Student: A tryptophan flanked by phenylalanines and leucines stands out on one helix of this site, in a sigma-54 interaction domain-containing protein from Megasphaera.

The target is: MQPGWGGLVRAFFKALWSLRQSRMAPGRTISPRSGMMAYYHLDDIIGTSPMMQQVKRLARIYAATESTILITGESGTGKEMMAQAIHNLSSRCHGPFIAINCGAVSESLLESELFGYTGGSFTGARRDGREGLFEAANGGTLFLDEIGDMPYNLQNHLLRVLQERSVRRLGAHNVIPIDVRIIAATNKDLEQAVQEHHFRLDLYYRLAVLLIYMPLLRQRREDVAVLVRTLLQRFNEQYGQPHDLGQDVLDYFQTLPWPGNVRQLANTIERLSLVVREEKITLPDLAWVLPNPPVVPDKNVRDRNLKAMTYDYIEKLYQDGKSVSDIAKELGISRSTIYRMRQKYQNKKDM

The starting minibinder is: MKYPIREIYFIPTTVTIDGKEIPVIMVIYQDIDTETGDILAEGYFYDEDDKLIKYMEAEDDEDGITVTFTDDDGNVVTFSMDEDPDETLN

Here is the predicted structure of the unmutated complex.
Amino acid sequence: MQPGWGGLVRAFFKALWSLRQSRMAPGRTISPRSGMMAYYHLDDIIGTSPMMQQVKRLARIYAATESTILITGESGTGKEMMAQAIHNLSSRCHGPFIAINCGAVSESLLESELFGYTGGSFTGARRDGREGLFEAANGGTLFLDEIGDMPYNLQNHLLRVLQERSVRRLGAHNVIPIDVRIIAATNKDLEQAVQEHHFRLDLYYRLAVLLIYMPLLRQRREDVAVLVRTLLQRFNEQYGQPHDLGQDVLDYFQTLPWPGNVRQLANTIERLSLVVREEKITLPDLAWVLPNPPVVPDKNVRDRNLKAMTYDYIEKLYQDGKSVSDIAKELGISRSTIYRMRQKYQNKKDM
Amino acid sequence: MKYPIREIYFIPTTVTIDGKEIPVIMVIYQDIDTETGDILAEGYFYDEDDKLIKYMEAEDDEDGITVTFTDDDGNVVTFSMDEDPDETLN
Repeated sequence: MQPGWGGLVRAFFKALWSLRQSRMAPGRTISPRSGMMAYYHLDDIIGTSPMMQQVKRLARIYAATESTILITGESGTGKEMMAQAIHNLSSRCHGPFIAINCGAVSESLLESELFGYTGGSFTGARRDGREGLFEAANGGTLFLDEIGDMPYNLQNHLLRVLQERSVRRLGAHNVIPIDVRIIAATNKDLEQAVQEHHFRLDLYYRLAVLLIYMPLLRQRREDVAVLVRTLLQRFNEQYGQPHDLGQDVLDYFQTLPWPGNVRQLANTIERLSLVVREEKITLPDLAWVLPNPPVVPDKNVRDRNLKAMTYDYIEKLYQDGKSVSDIAKELGISRSTIYRMRQKYQNKKDM
Repeated sequence: MKYPIREIYFIPTTVTIDGKEIPVIMVIYQDIDTETGDILAEGYFYDEDDKLIKYMEAEDDEDGITVTFTDDDGNVVTFSMDEDPDETLN
């Protein structure tokens, strides 16, 4: 007979244990969804590209103000790290930094977290109630991540709190004054969301005071190499197994679109560091970790990549003035094989 | 303030209740003592309809993790652990 609470207790223990281990490891493996302290500084945001340097310059300028900042960009571009960096550069750097992801939870949970509730407002709630995140962020910064996912009904409540600079807990009559700097982030086009009646126009203008756009990884391709080196070094230290990444892998990574941006890159490098037994990570190793490789007639994508590298070598020998007969002799294959390989490679080369 | 650091984690998970796997969202608050590293934690479990189904408290210190909650009969129950709960393979 298993008590109804047994699975919940086990889940709680497992989560607490995992969080404990994450705090003890070099670099965090589990990041808080919300917290009272900003851990990242602007120098922790990796990138030397012109676009990233401009973003960092704007962050320094805007951090010196009290104005609301709206950070836009795709998922995985580093919006929370930027928000923490801005807080740490601001006059509020010694105050709390509270973050919440507006899209991670339901409307009712988001409402109770943001605004708090009085004692006895919910079955199983604390008897003395709970202060909301606006109260917890007083004197500091509240980061509203994924603001474009905030339910429409809550947008009106948020707007009133921002306008009145006060909050009322759910179930309460009294109003609590707050002094909170707002940083918001979204991966959505809020102007379009307003046109589609999914986002309030008045709230949009209250948030879109100072704007920062986080570049896509494919817009900052020169940063890929330094990102890879930094991330691989962190995973080498974390897992205790030294890996090095071949130039062919780096060159390939710079051609990819990276729809998950830096987060996708980091996840890819972590998977490689765990599954590759050899010190050197090479192009064939990518077949182990890349999801949904391109559909091709060839059953062996890894073998096809090796063939492409062989074709590149054959073409180099040809450009160096070697005859097909000389190349065949050097590689130990027939002339007809060389003609077929060059024809297939050139016909199937997709650039 | 005694616990100047507060971290909040939203952890979607699945628990087994009465032989059924039930999706829940576990919201964990951790208040961290910067001098000792001791942690006071609270856990809130919400079902798919955002109903609070359970509340638990915890302490995380040098002696391990201690969880306290009220069972279905109103009794206060305490569990402690100083090793990985998944060390036994099940």

Tutor: Its strands meet that helix and a second surface of the target. Every structure and outcome here comes from computation, with no assay behind it.

Student: The first step is E7→K/Q30→E/K51→E. Binder E7 hydrogen-bonds to target Y39 and binder Q30 to target R23, while K51 has no lasting partner. Where does the variant land relative to the start?

Tutor: Above it in the predictions, making it the incumbent, the design to beat. K7 forms a salt bridge with target E80, E30 forms one with R23 and touches L19, and E51 meets T123. Binder R6 and I8 also gain backbone hydrogen bonds to target A99. Complementary charges probably help, though no single mutation can take the credit.

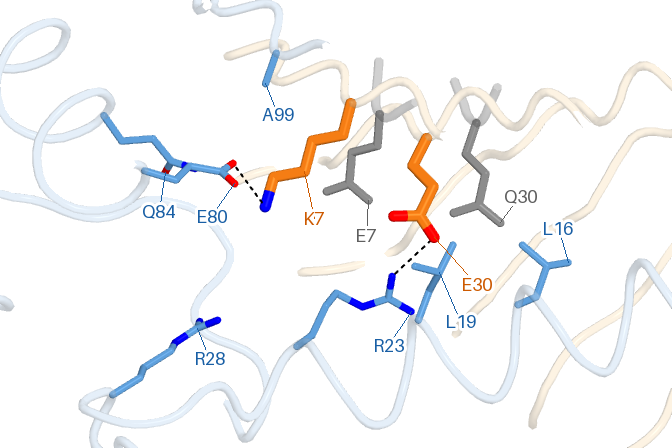
E7→K/Q30→E near target L19, R23 and E80, with old side chains gray, new ones orange and target residues blue. Only one of the repeated predictions is pictured each time, with dashes for its possible hydrogen bonds; the text follows the consensus of the predictions, so the two can differ.

Student: Binder loop residue D50 hydrogen-bonds to target S106 and S108 and touches L109. What does D50→E do to engagement?

Tutor: It probably strengthens it, and E50 stays. Both serine bonds persist, while the L109 contact goes. The longer side chain may reach the serines more comfortably.

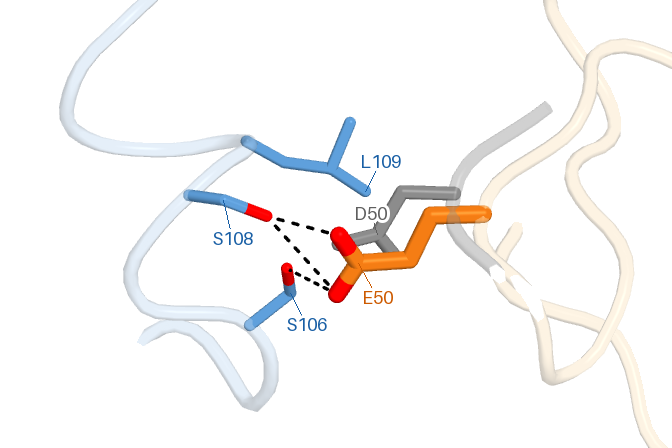
D50→E beside target S106, S108 and L109.

Student: Binder P4 makes a backbone hydrogen bond with target F97. What affinity change is expected for P4→S?

Tutor: A predicted decrease, so proline remains. Serine keeps the bond, but binder M1 loses target P96. Proline's rigidity may hold the start of the chain in place.

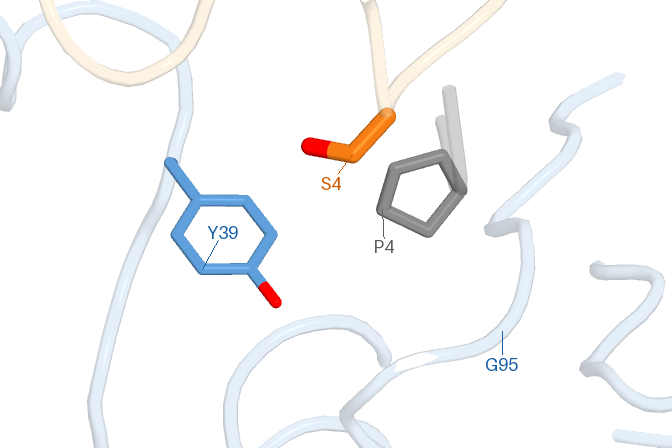
P4→S with target Y39 and G95.

Student: Binder D84, in a loop, rests against target W17, that tryptophan. Where does D84→P land?

Tutor: Above the incumbent in the modelling, and it takes over. P84 still touches W17, although binder D86 loses its salt bridge to target K14. A nonpolar ring plausibly suits the indole better than a carboxylate does.

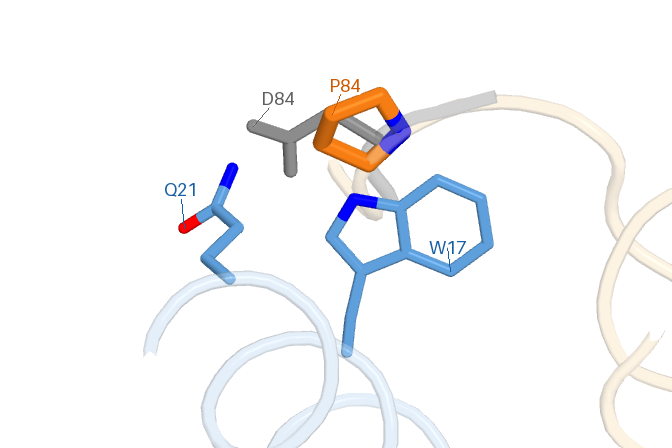
D84→P near target W17 and Q21.

Student: On the binder's second strand, I25 contacts target V105 and L109. What follows from I25→F?

Tutor: Probably much weaker engagement, so I25 stays. Phenylalanine keeps L109 but loses V105, as does binder P12. The ring seems a poor fit for a space that isoleucine fills.

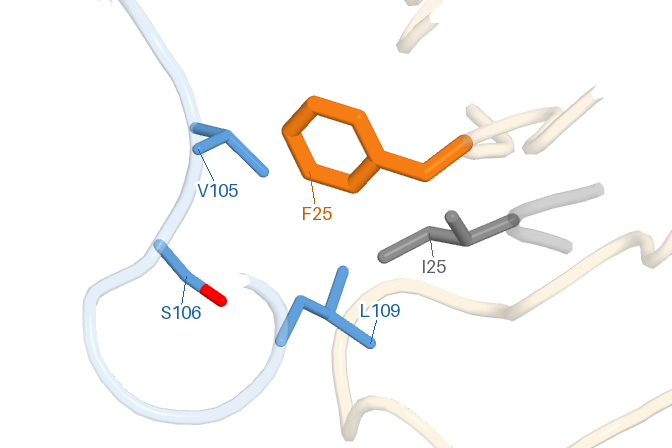
I25→F among target V105, S106 and L109.

Student: Next is P12→Q/I39→V/D71→N. Binder P12 lies against target V105, I39 against R23, and D71 grazes W5. What happens to affinity?

Tutor: A predicted increase, and all three carry forward. Q12 keeps V105, V39 only brushes R23, and N71 has no consistent partner. Neighbouring binder D72 gains a hydrogen bond to target W5, which may contribute, but the mutations' effects can't be separated.

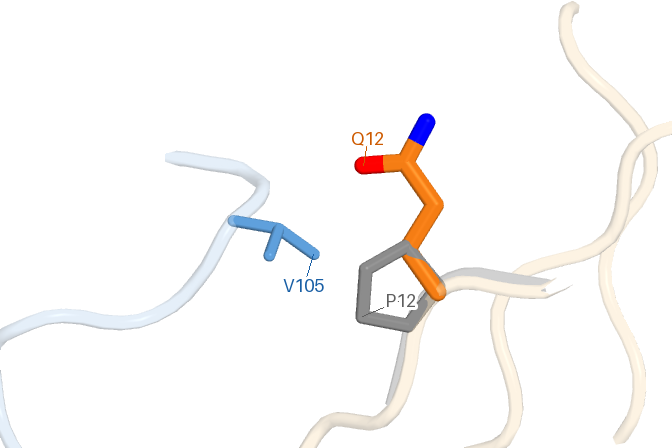
P12→Q beside target V105.

Student: Binder K7 has its salt bridge with target E80. Where does K7→F land?

Tutor: Far below the incumbent, by prediction, so lysine is retained. F7 touches target E80, F97 and A99, but the charge pairing is gone, and binder Q12 and I25 lose their packing on V105. A positive charge appears to suit this spot better than an aromatic ring.

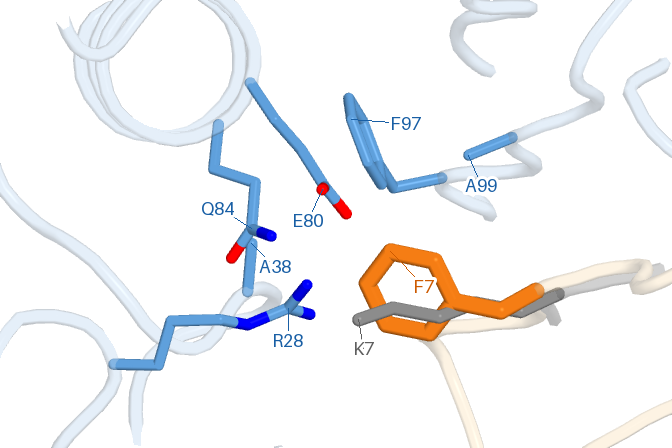
K7→F with target E80, F97 and A99.

Student: What about Q12→E/D18→E/A58→I? Binder Q12 contacts target V105, D18 skims G4, and A58 sits against F12.

Tutor: Engagement is expected to be much weaker, and none is kept. E12 still meets V105, E18 has no stable partner, and I58 touches F12 and F13. The binder shifts, losing its D60 salt bridge to target R20 and bringing K7 near the like-charged R23. Extra bulk at 58 could be pushing it aside, though the other mutations may matter too.

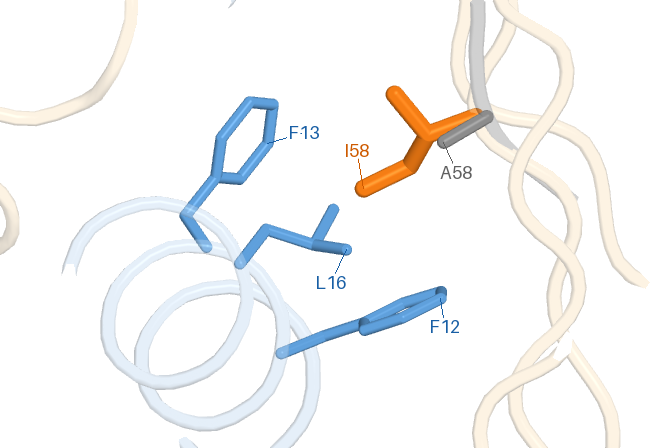
A58→I against target F12, F13 and L16.

Student: Binder S80, on the last strand, hardly reaches target F13. What affinity change is expected for S80→A?

Tutor: None to speak of in the predictions, so the incumbent stands. Alanine is just as peripheral, which may explain why the hydroxyl matters little.

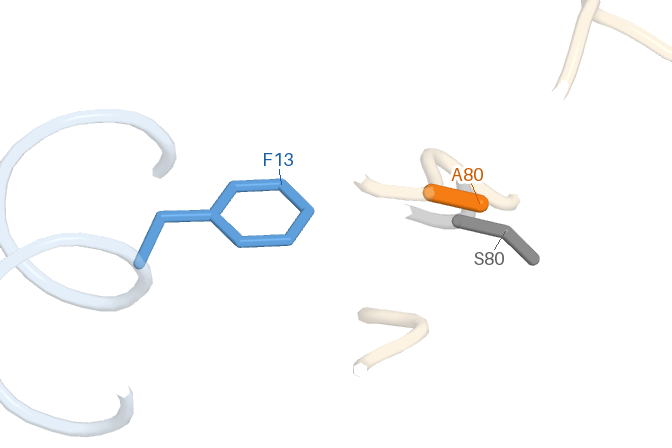
S80→A near target F13.

Student: Then Q12→I/M26→Y/T34→L. Binder Q12 touches target V105, M26 touches A11, and T34 touches Y39. Where does this land?

Tutor: Far below in the modelling, and it is set aside. The complex has no reliably predicted arrangement, so contacts can't explain the result. Tyrosine might crowd the helix at A11, but that is a guess.

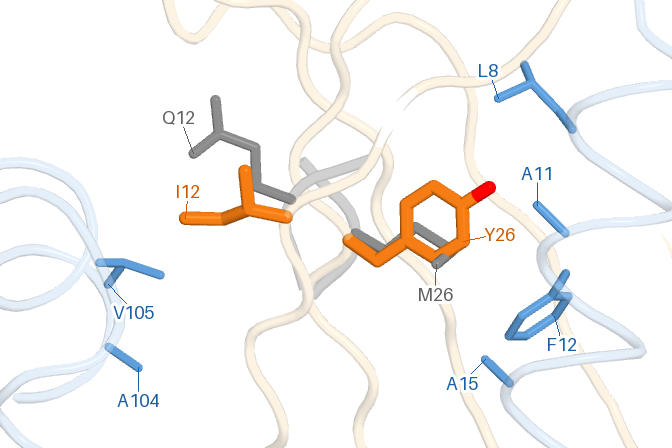
M26→Y/Q12→I with target A11, F12 and V105.

Student: Binder M56, on the fourth strand, spans target L8, V9 and F12. What does M56→N do to engagement?

Tutor: It probably weakens it greatly, so methionine stays. Asparagine reaches only F12. A short polar amide likely leaves this greasy patch poorly covered.

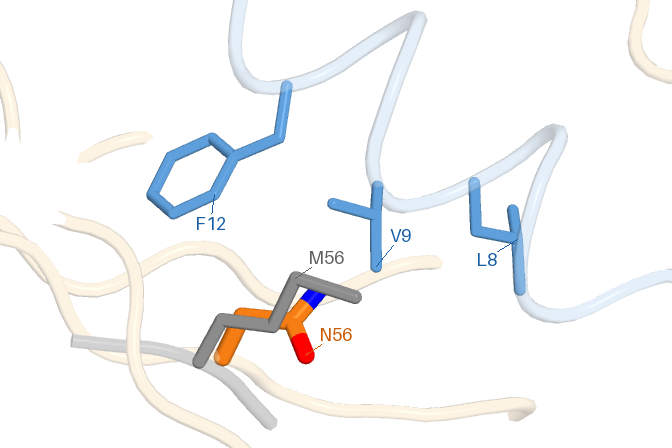
M56→N facing target L8, V9 and F12.

Student: Now I25→L/I28→V/E51→K. Binder I25 contacts target V105 and L109, I28 contacts F12 and L19, and E51 contacts T123. What of affinity?

Tutor: A large predicted decrease, leaving the incumbent in place. V28 keeps both partners, but K51 loses T123 and L25 loses V105. That echoes I25→F and suggests isoleucine's shape matters, although this step doesn't isolate it.

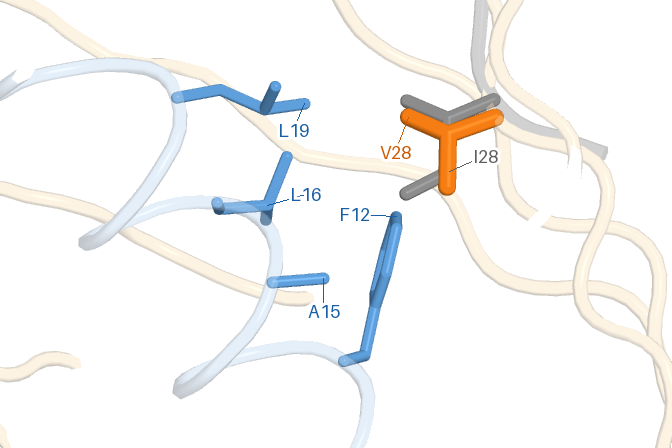
I28→V beside target F12, A15, L16 and L19.

Student: Binder D60 forms salt bridges with target R20 and R23. Where does D60→N land?

Tutor: On par, as modelled, so D60 remains. Asparagine hydrogen-bonds to R20, and binder E87 gains a salt bridge with target K14. Together these may offset the lost charge pairs.

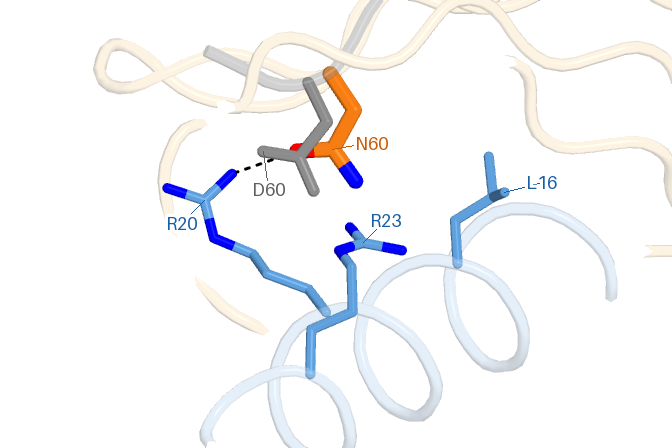
D60→N near target L16, R20 and R23.

Student: Which design is best overall?

Tutor: The one carrying E7→K/P12→Q/Q30→E/I39→V/D50→E/K51→E/D71→N/D84→P. It is predicted to be far better than the start, with a confidently modelled interface.

Its sequence is: MKYPIRKIYFIQTTVTIDGKEIPVIMVIYEDIDTETGDVLAEGYFYDEDEELIKYMEAEDDEDGITVTFTNDDGNVVTFSMDEPPDETLN

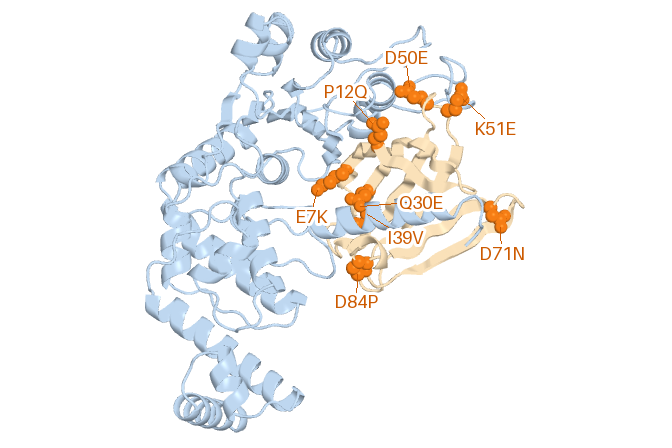
The final complex, with the target pale blue, the binder pale orange and side chains that differ from the start as orange spheres.

Student: So what does this target want from a binder?

Tutor: The predictions favor nonpolar cover along the target helix from L8 to L19: binder M56 over L8, V9 and F12, I28, I65 and V67 alongside, and P84 against W17. On the second surface, they favor backbone pairing with target F97 and A99, proline at binder position 4, and binder F10 and I25 against the hydrophobic patch around target L109.

Among polar contacts, they favor binder K7 facing target E80 and binder E50 reaching the two serines. Binder E30 opposite target R23 fits too, though it is never tried alone, while the charge at binder 60 appears dispensable. They disfavor an aromatic ring at binder 7 or 25 and a short polar residue at 56. Extra bulk at 26 or 58 is suspect, but only on the evidence of combined mutations.